# Editing a nanobody against a Streptomyces DUF5133 protein

The target was a DUF5133 domain-containing protein from Streptomyces: MLLPDANTVDRLLRHYRTQERSVLARPCDLSVRRRFEDTAYTLCVLMGERTAHEAVRAAERYVAQGPPAPTEALGGLAGS

The starting nanobody, numbered sequentially along its chain: EVQLVESGGGLVQPGGSLTLSCAASGFTVSTDLMAWYRQAPGKKRELVAAIDSSGLIIYMDSVKGRFTISRDNAKNSVYLQMNSLRAEDTAVYYCARASRKRLGLLSWGQGTLVTVSS

The predicted pose of the binder on its target:
């Protein structure tokens, strides 16, 4: 399993959102932008997603609900 | 070609310490996400620690405060200092690298066995 535990994902997501706010506050600061891009890359890798948007949504779901249901129960448990 | 070679595993008593090393070639460790994973018998491989290009460090909760990941860019190597070892830390430890160019693709080393037993 490549995914870290939910607490670790939550901390990374919070770090990502802090960096996002920093970019919005200082859009011309290259060091701020580079840090944000590095955090986005790390989030993508750990969540197994190709874009930051998808990685953020996956991270939010993971923190809120915990790890995905086991494969055998995927259709039955996720029917809601 | 990318290669990751782990070393430093062995048999250690509970409460003991080990330092794992991962020597990398074919890429620069400072530009990619580097991680340590472990796999105990009968269990799935799990993330232990990671360090990214910006120096952000991540630990799984059960090792936080006991393990330290570090990177030596001059030696193109990554380390895992393991302290206060417990029986549940017994596993094969793998160094992993995530390519910045091909997201979601990990390169793995062969692993190094750590056994914590009295």
């Amino acid at each position: 399993m490549l995914l870290p535990d939910a607490n670790t994902v939550d901390r990374l997501l919070r770090h990502y959102r802090t960096q996002e706010r920093s970019v919005l506050a200082r859009p011309c600061d290259l060091s701020v932008r580079r840090r944000f891009e590095d955090t986005a890359y790390t989030l993508c890798v750990l969540m197994g997603e190709r874009t930051a948007h998808e990685a953020v949504r996956a991270a939010e779901r993971y923190v809120a609900q915990g790890p995905p249901a086991p494969t055998e129960a995927l259709g039955g448990l996720a029917g809601s | 070609e990318v290669q990751l070679v782990e070393s430093g595993g062995g048999l250690v008593q509970p409460g003991g310490s080990l330092t794992l090393s991962c020597a990398a070639s074919g890429f620069t460790v400072s530009t990619d996400l580097m991680a340590w994973y472990r796999q105990a018998p009968g269990k799935k491989r799990e993330l232990v620690a990671a360090i990214d290009s910006s120096g952000l460090i991540i630990y799984m909760d059960s090792v936080k405060g006991r393990f330290t990941i570090s990177r030596d860019n001059a030696k193109n190597s990554v380390y895992l200092q393991m302290n206060s070892l417990r029986a549940e830390d017994t596993a094969v430890y793998y160094c992993a690298r995530a390519s910045r160019k091909r997201l979601g693709l990990l390169s793995w080393g062969q692993g190094t066995l750590v056994t914590v037993s009295s």

Every structure and outcome here was computed, and none was measured in a lab.

## The binder's CDR2 and CDR3 loops

The first trial made Asp52Lys/Leu56Pro/Tyr59Trp/Arg100Phe in the starting binder, which had no reliable pose and so no contacts to read. After these edits, predicted affinity fell. The variant had no convincing pose either, leaving the loss unexplained. The start remained the reference, the best design so far and the base for the next trial.

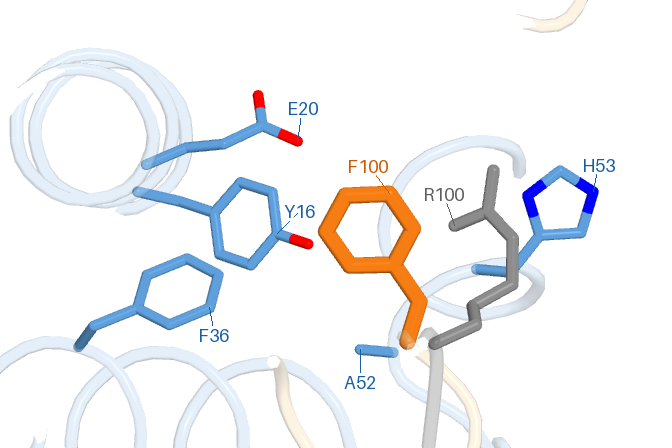
Arg100Phe, with the old binder laid onto the new pose, the old side chain in gray, the new in orange, and target residues including Tyr16, Glu20 and Phe36 in blue. The close-ups each come from a single predicted structure, whose polar contacts are dashed; the description keeps to bonds found in a majority of the models.

Next came Leu56Tyr, at a CDR2 leucine with no established partners. It helped predicted binding and became the reference. Tyr56 rested against the target's Leu12 and His15, where its broad ring probably gave the loop a surface to settle on.

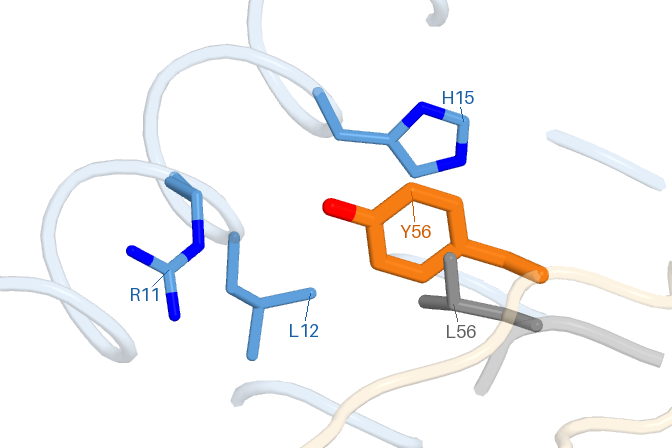
Leu56Tyr beside target Arg11, Leu12 and His15.

Gly104Thr replaced a CDR3 glycine that made no lasting contact. The computed effect was neutral, and the edit was set aside. Thr104 grazed target Glu49 and Arg50. The binder's Tyr59 gained a backbone hydrogen bond to target Arg11 while its Leu103 left target Cys44, perhaps an even trade.

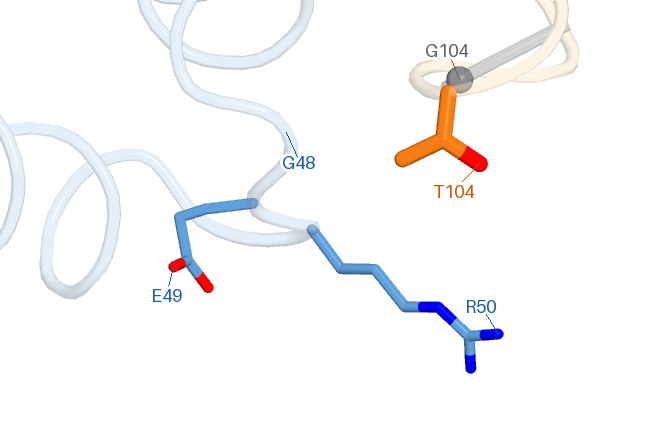
Gly104Thr near target Gly48, Glu49 and Arg50.

## Along the target helix from Asp38 to Val45

Leu33Asn/Asp52Asn changed a CDR1 leucine lying against target Thr42 and Val45, and a CDR2 aspartate hydrogen-bonded to that same threonine. The binder lost predicted affinity and could no longer be placed reliably. Losing a hydrophobic contact was a plausible cause, though this trial alone could not separate the edits.

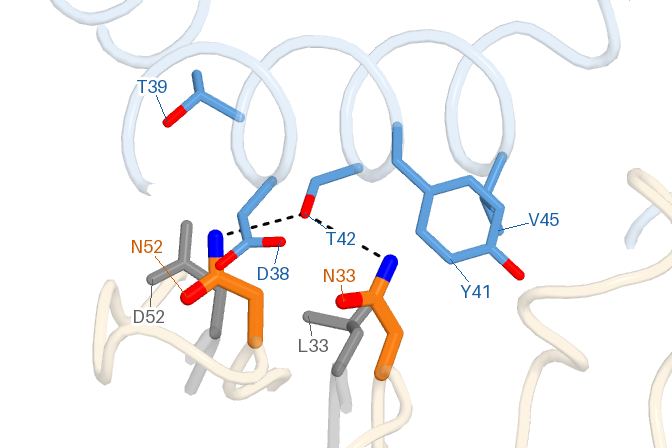
Leu33Asn/Asp52Asn with target Asp38, Thr42 and Val45.

Consider Ser53Ala/Tyr56Phe, which removed hydroxyls from a serine hydrogen-bonded to target Asp38 and from the ring against target Leu12 and His15. The pair hurt modelled binding. Phe56 kept both partners, while Ala53 touched Asp38 without the bond. Among other shifts, binder Asp61 lost its salt bridge to target Arg11. Either missing hydroxyl could have been responsible.

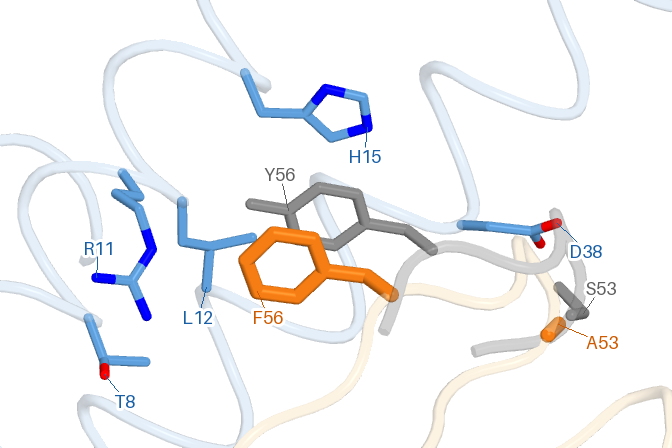
Ser53Ala/Tyr56Phe with target Leu12, His15 and Asp38.

Leu103Gly removed a CDR3 side chain that lay against target Tyr41, Cys44 and Arg50. The predicted verdict was no real change, so the reference stood. Gly103 only brushed Arg50, but binder Arg100 now met target Tyr41 and binder Tyr59 made a backbone hydrogen bond to target Arg11, possibly compensating.

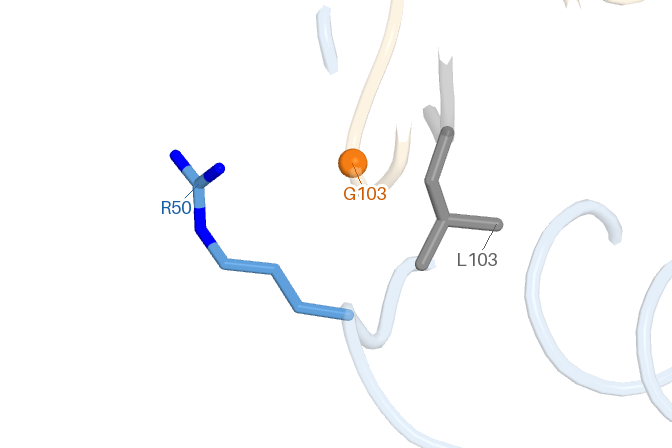
Leu103Gly near target Arg50, with the old binder laid onto the new pose.

Asp52Asn, by itself, neutralized the aspartate bonded to target Thr42. The binder gained predicted affinity, and the edit was kept. Asn52 preserved the bond, and binder Ser54 added one to target Asp38. Removing a negative charge near that acidic residue probably helped. The result also pointed to Leu33Asn as the trouble in the earlier pair.

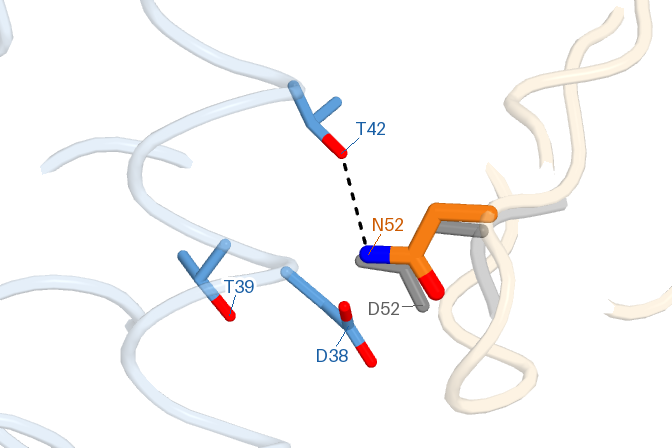
Asp52Asn beside target Asp38, Thr39 and Thr42.

Leu103Gly/Gly104Thr combined two earlier edits. In this reference, the leucine touched target Tyr41, Cys44, Val45 and Arg50, while the glycine had no stable partner. Together the edits greatly helped predicted binding, and both were carried forward.

Gly103 made a backbone hydrogen bond to target Tyr41, and Thr104 covered target Cys44 and Val45. Binder Leu106 also reached Val45, and binder Arg100 bonded to the backbone of target Glu37. Removing the leucine may have let the threonine take its place. Each edit had been neutral alone, but before Asn52 arrived, so that background may also have mattered.

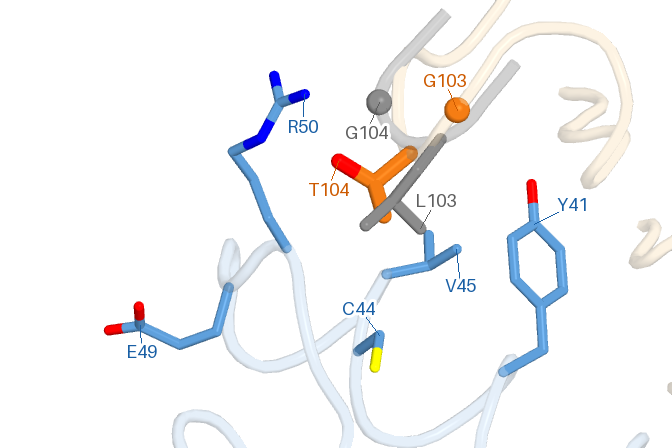
Leu103Gly/Gly104Thr with target Tyr41, Cys44 and Val45.

Leu33Phe/Asn52Thr/Tyr59Phe/Arg100His altered both binder partners of target Thr42, along with a tyrosine that skimmed target Thr8 and Arg11. It also replaced the arginine that bonded to target Glu37 and Tyr41 and formed a salt bridge with target Asp38. The computed effect was strongly unfavorable, and no dependable pose remained. Crowding by Phe33 was one possibility, but no single edit could be blamed.

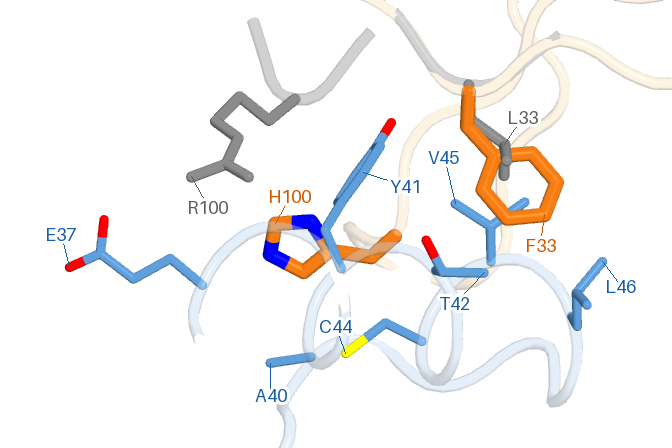
Arg100His and Leu33Phe near target Glu37, Tyr41, Thr42 and Val45, with the variant laid onto the earlier pose.

## Around the target's Asp38 and Tyr41

Ser54Glu replaced a serine that sat against target Arg35 and Asp38 and hydrogen-bonded to the latter. Predicted affinity dropped below the reference. Glu54 gained a salt bridge to target Arg34 and bonded to Asp38 through the backbone, but putting a longer, acidic side chain beside that aspartate probably cost more than it returned.

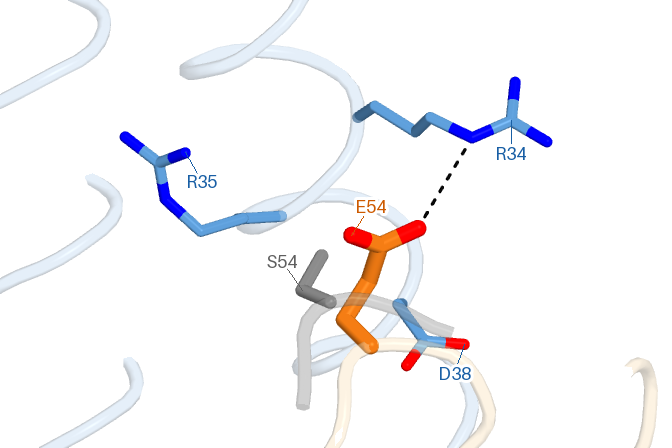
Ser54Glu with target Arg34, Arg35 and Asp38.

Then came Arg100Pro, at the arginine that engaged target Glu37, Asp38 and Tyr41. It left modelled binding about the same and was not kept. Pro100 retained only the packing against Tyr41, suggesting that the arginine's polar bonds added little overall, or that proline's rigidity made up for them.

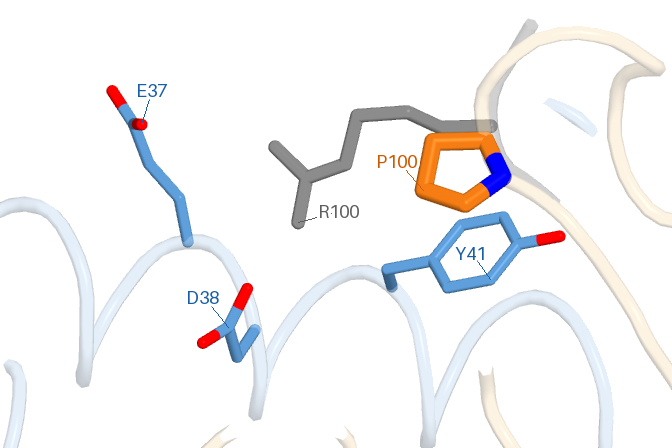
Arg100Pro with target Glu37, Asp38 and Tyr41.

## The loops facing target Val45 and Leu12

Leu33Gly stripped away the side chain covering target Thr42 and Val45. The prediction was sharply unfavorable, with no trustworthy pose. As with asparagine here, the likely problem was losing a well-fitted hydrophobic contact on the helix.

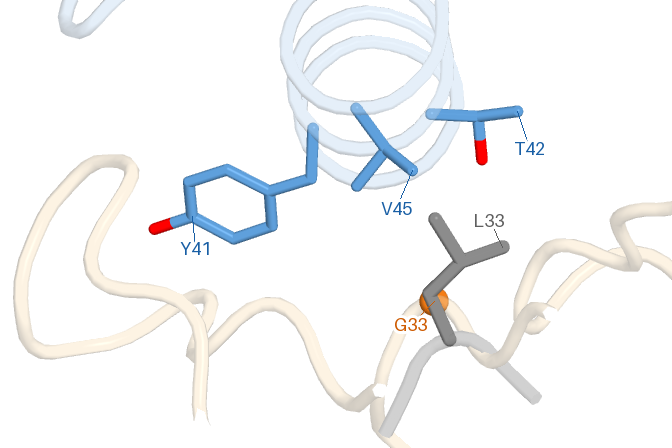
Leu33Gly with target Tyr41, Thr42 and Val45.

Asn52Ser/Ser54Val/Tyr56Trp/Thr104Arg changed CDR2's contacts with target Thr42, Arg35, Asp38, Leu12 and His15, plus CDR3's contact with target Cys44 and Val45. The binder showed a large loss in predicted affinity and had no clear placement. Disturbing so much of the interface may have been too much, though the individual effects stayed unknown.

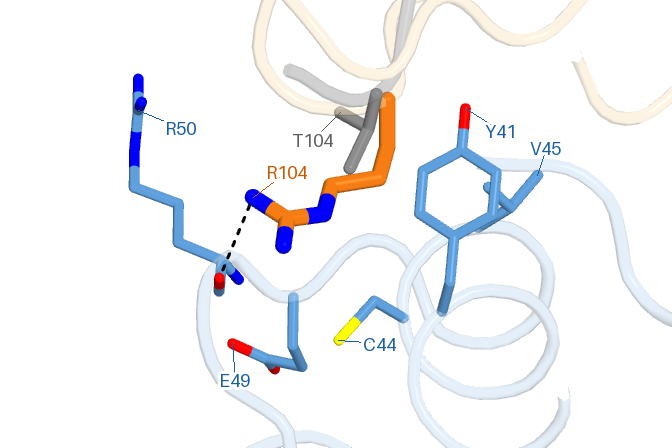
Thr104Arg with target Cys44, Val45, Glu49 and Arg50.

In Ile58Thr/Tyr59Asn/Ala98Val/Arg100Tyr, the isoleucine had touched target Leu12 and the tyrosine had grazed target Thr8 and Arg11. The alanine had nestled against target Tyr41 and Val45, and the arginine had engaged target Glu37, Asp38 and Tyr41. The set badly hurt predicted binding and left the pose uncertain. Less hydrophobic surface in CDR2 or crowding in CDR3 might have explained it.

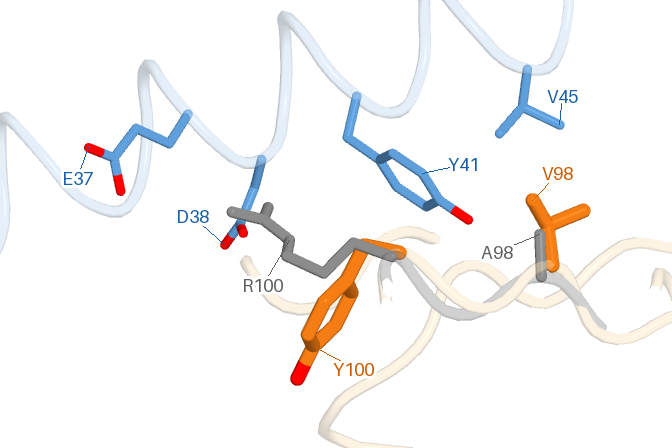
Arg100Tyr and Ala98Val near target Glu37, Asp38, Tyr41 and Val45, with the variant laid onto the earlier pose.

## CDR2 and its neighbors

Ser54Arg put a positive charge in place of the serine bonded to target Asp38. The computed effect was very unfavorable, and no reliable pose emerged. Taken with the glutamate result, this suggested that a long side chain of either charge fitted poorly beside target Arg35 and Asp38.

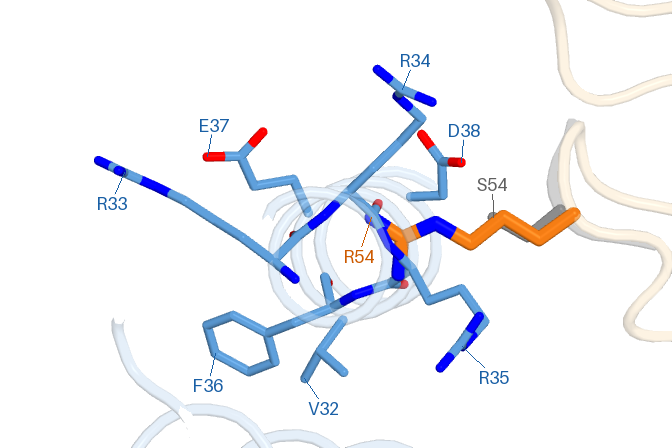
Ser54Arg near target Arg34, Arg35 and Asp38, with the variant laid onto the earlier pose.

Asn52Tyr swapped the amide bonded to target Thr42 for an aromatic ring. Predicted affinity fell far below the reference, and the binder had no settled position. A site that had accommodated aspartate and asparagine probably lacked room for tyrosine.

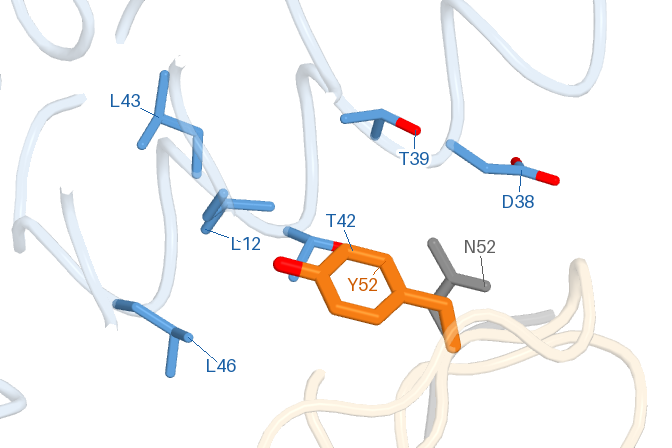
Asn52Tyr near target Asp38, Thr39, Thr42 and Leu43, with the variant laid onto the earlier pose.

Thr31Ser/Ser53Ala/Ile58Leu/Arg102Asp changed the serine at 53, bonded to target Asp38, the isoleucine against target Leu12, and two residues without steady contacts. The set helped predicted binding and became the reference. Leu58 reached target Thr8, Leu12 and Leu46, and binder Asp61 gained contact with target Asn7. Ala53 only brushed Asp38, while Ser31 and Asp102 found no lasting partners. The leucine's wider reach was a plausible explanation, although it was never tested alone.

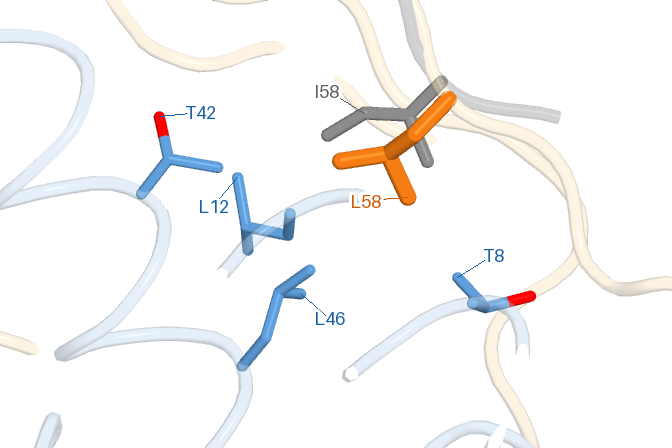
Ile58Leu with target Thr8, Leu12, Thr42 and Leu46.

## The whole interface

That design was the best overall, with far better predicted binding than the start and a confidently modelled interface. It carried Thr31Ser/Asp52Asn/Ser53Ala/Leu56Tyr/Ile58Leu/Arg102Asp/Leu103Gly/Gly104Thr.

Its sequence: EVQLVESGGGLVQPGGSLTLSCAASGFTVSSDLMAWYRQAPGKKRELVAAINASGYILYMDSVKGRFTISRDNAKNSVYLQMNSLRAEDTAVYYCARASRKDGTLLSWGQGTLVTVSS

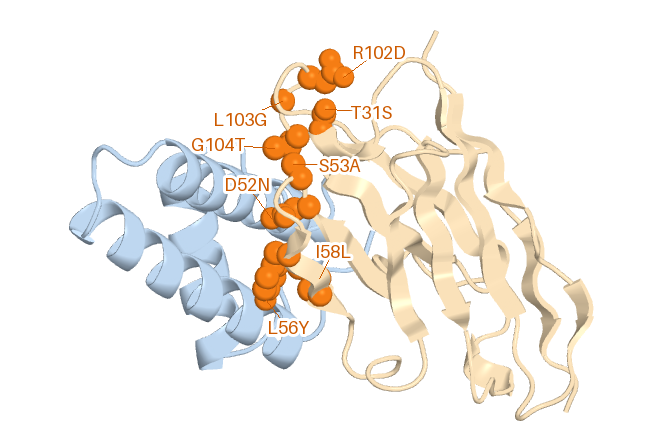
The final complex, with the target in pale blue, the binder in pale orange, and side chains that differ from the start as orange spheres.

The predictions favored a binder that covered the target's Tyr41, Thr42, Cys44 and Val45 with small to medium side chains: Leu33, Ala98, Leu106, and Thr104 paired with Gly103. Binder position 100 accepted arginine or proline, both lying against target Tyr41.

In CDR2, they favored a neutral Asn52 bonding to target Thr42 and a small, polar Ser54 bonding to target Asp38, with the binder's aromatic Tyr56 and hydrophobic Leu58 around target Leu12. Framework residues, including Tyr37, Arg45, Leu47, Asp61 and Trp108, met the target's N-terminal stretch, though no trial varied them.

The changes to avoid, by these predictions, were glycine or a polar side chain at binder position 33, a negative charge or bulky ring at 52, and long charged side chains at 54, even when one offered a new salt bridge.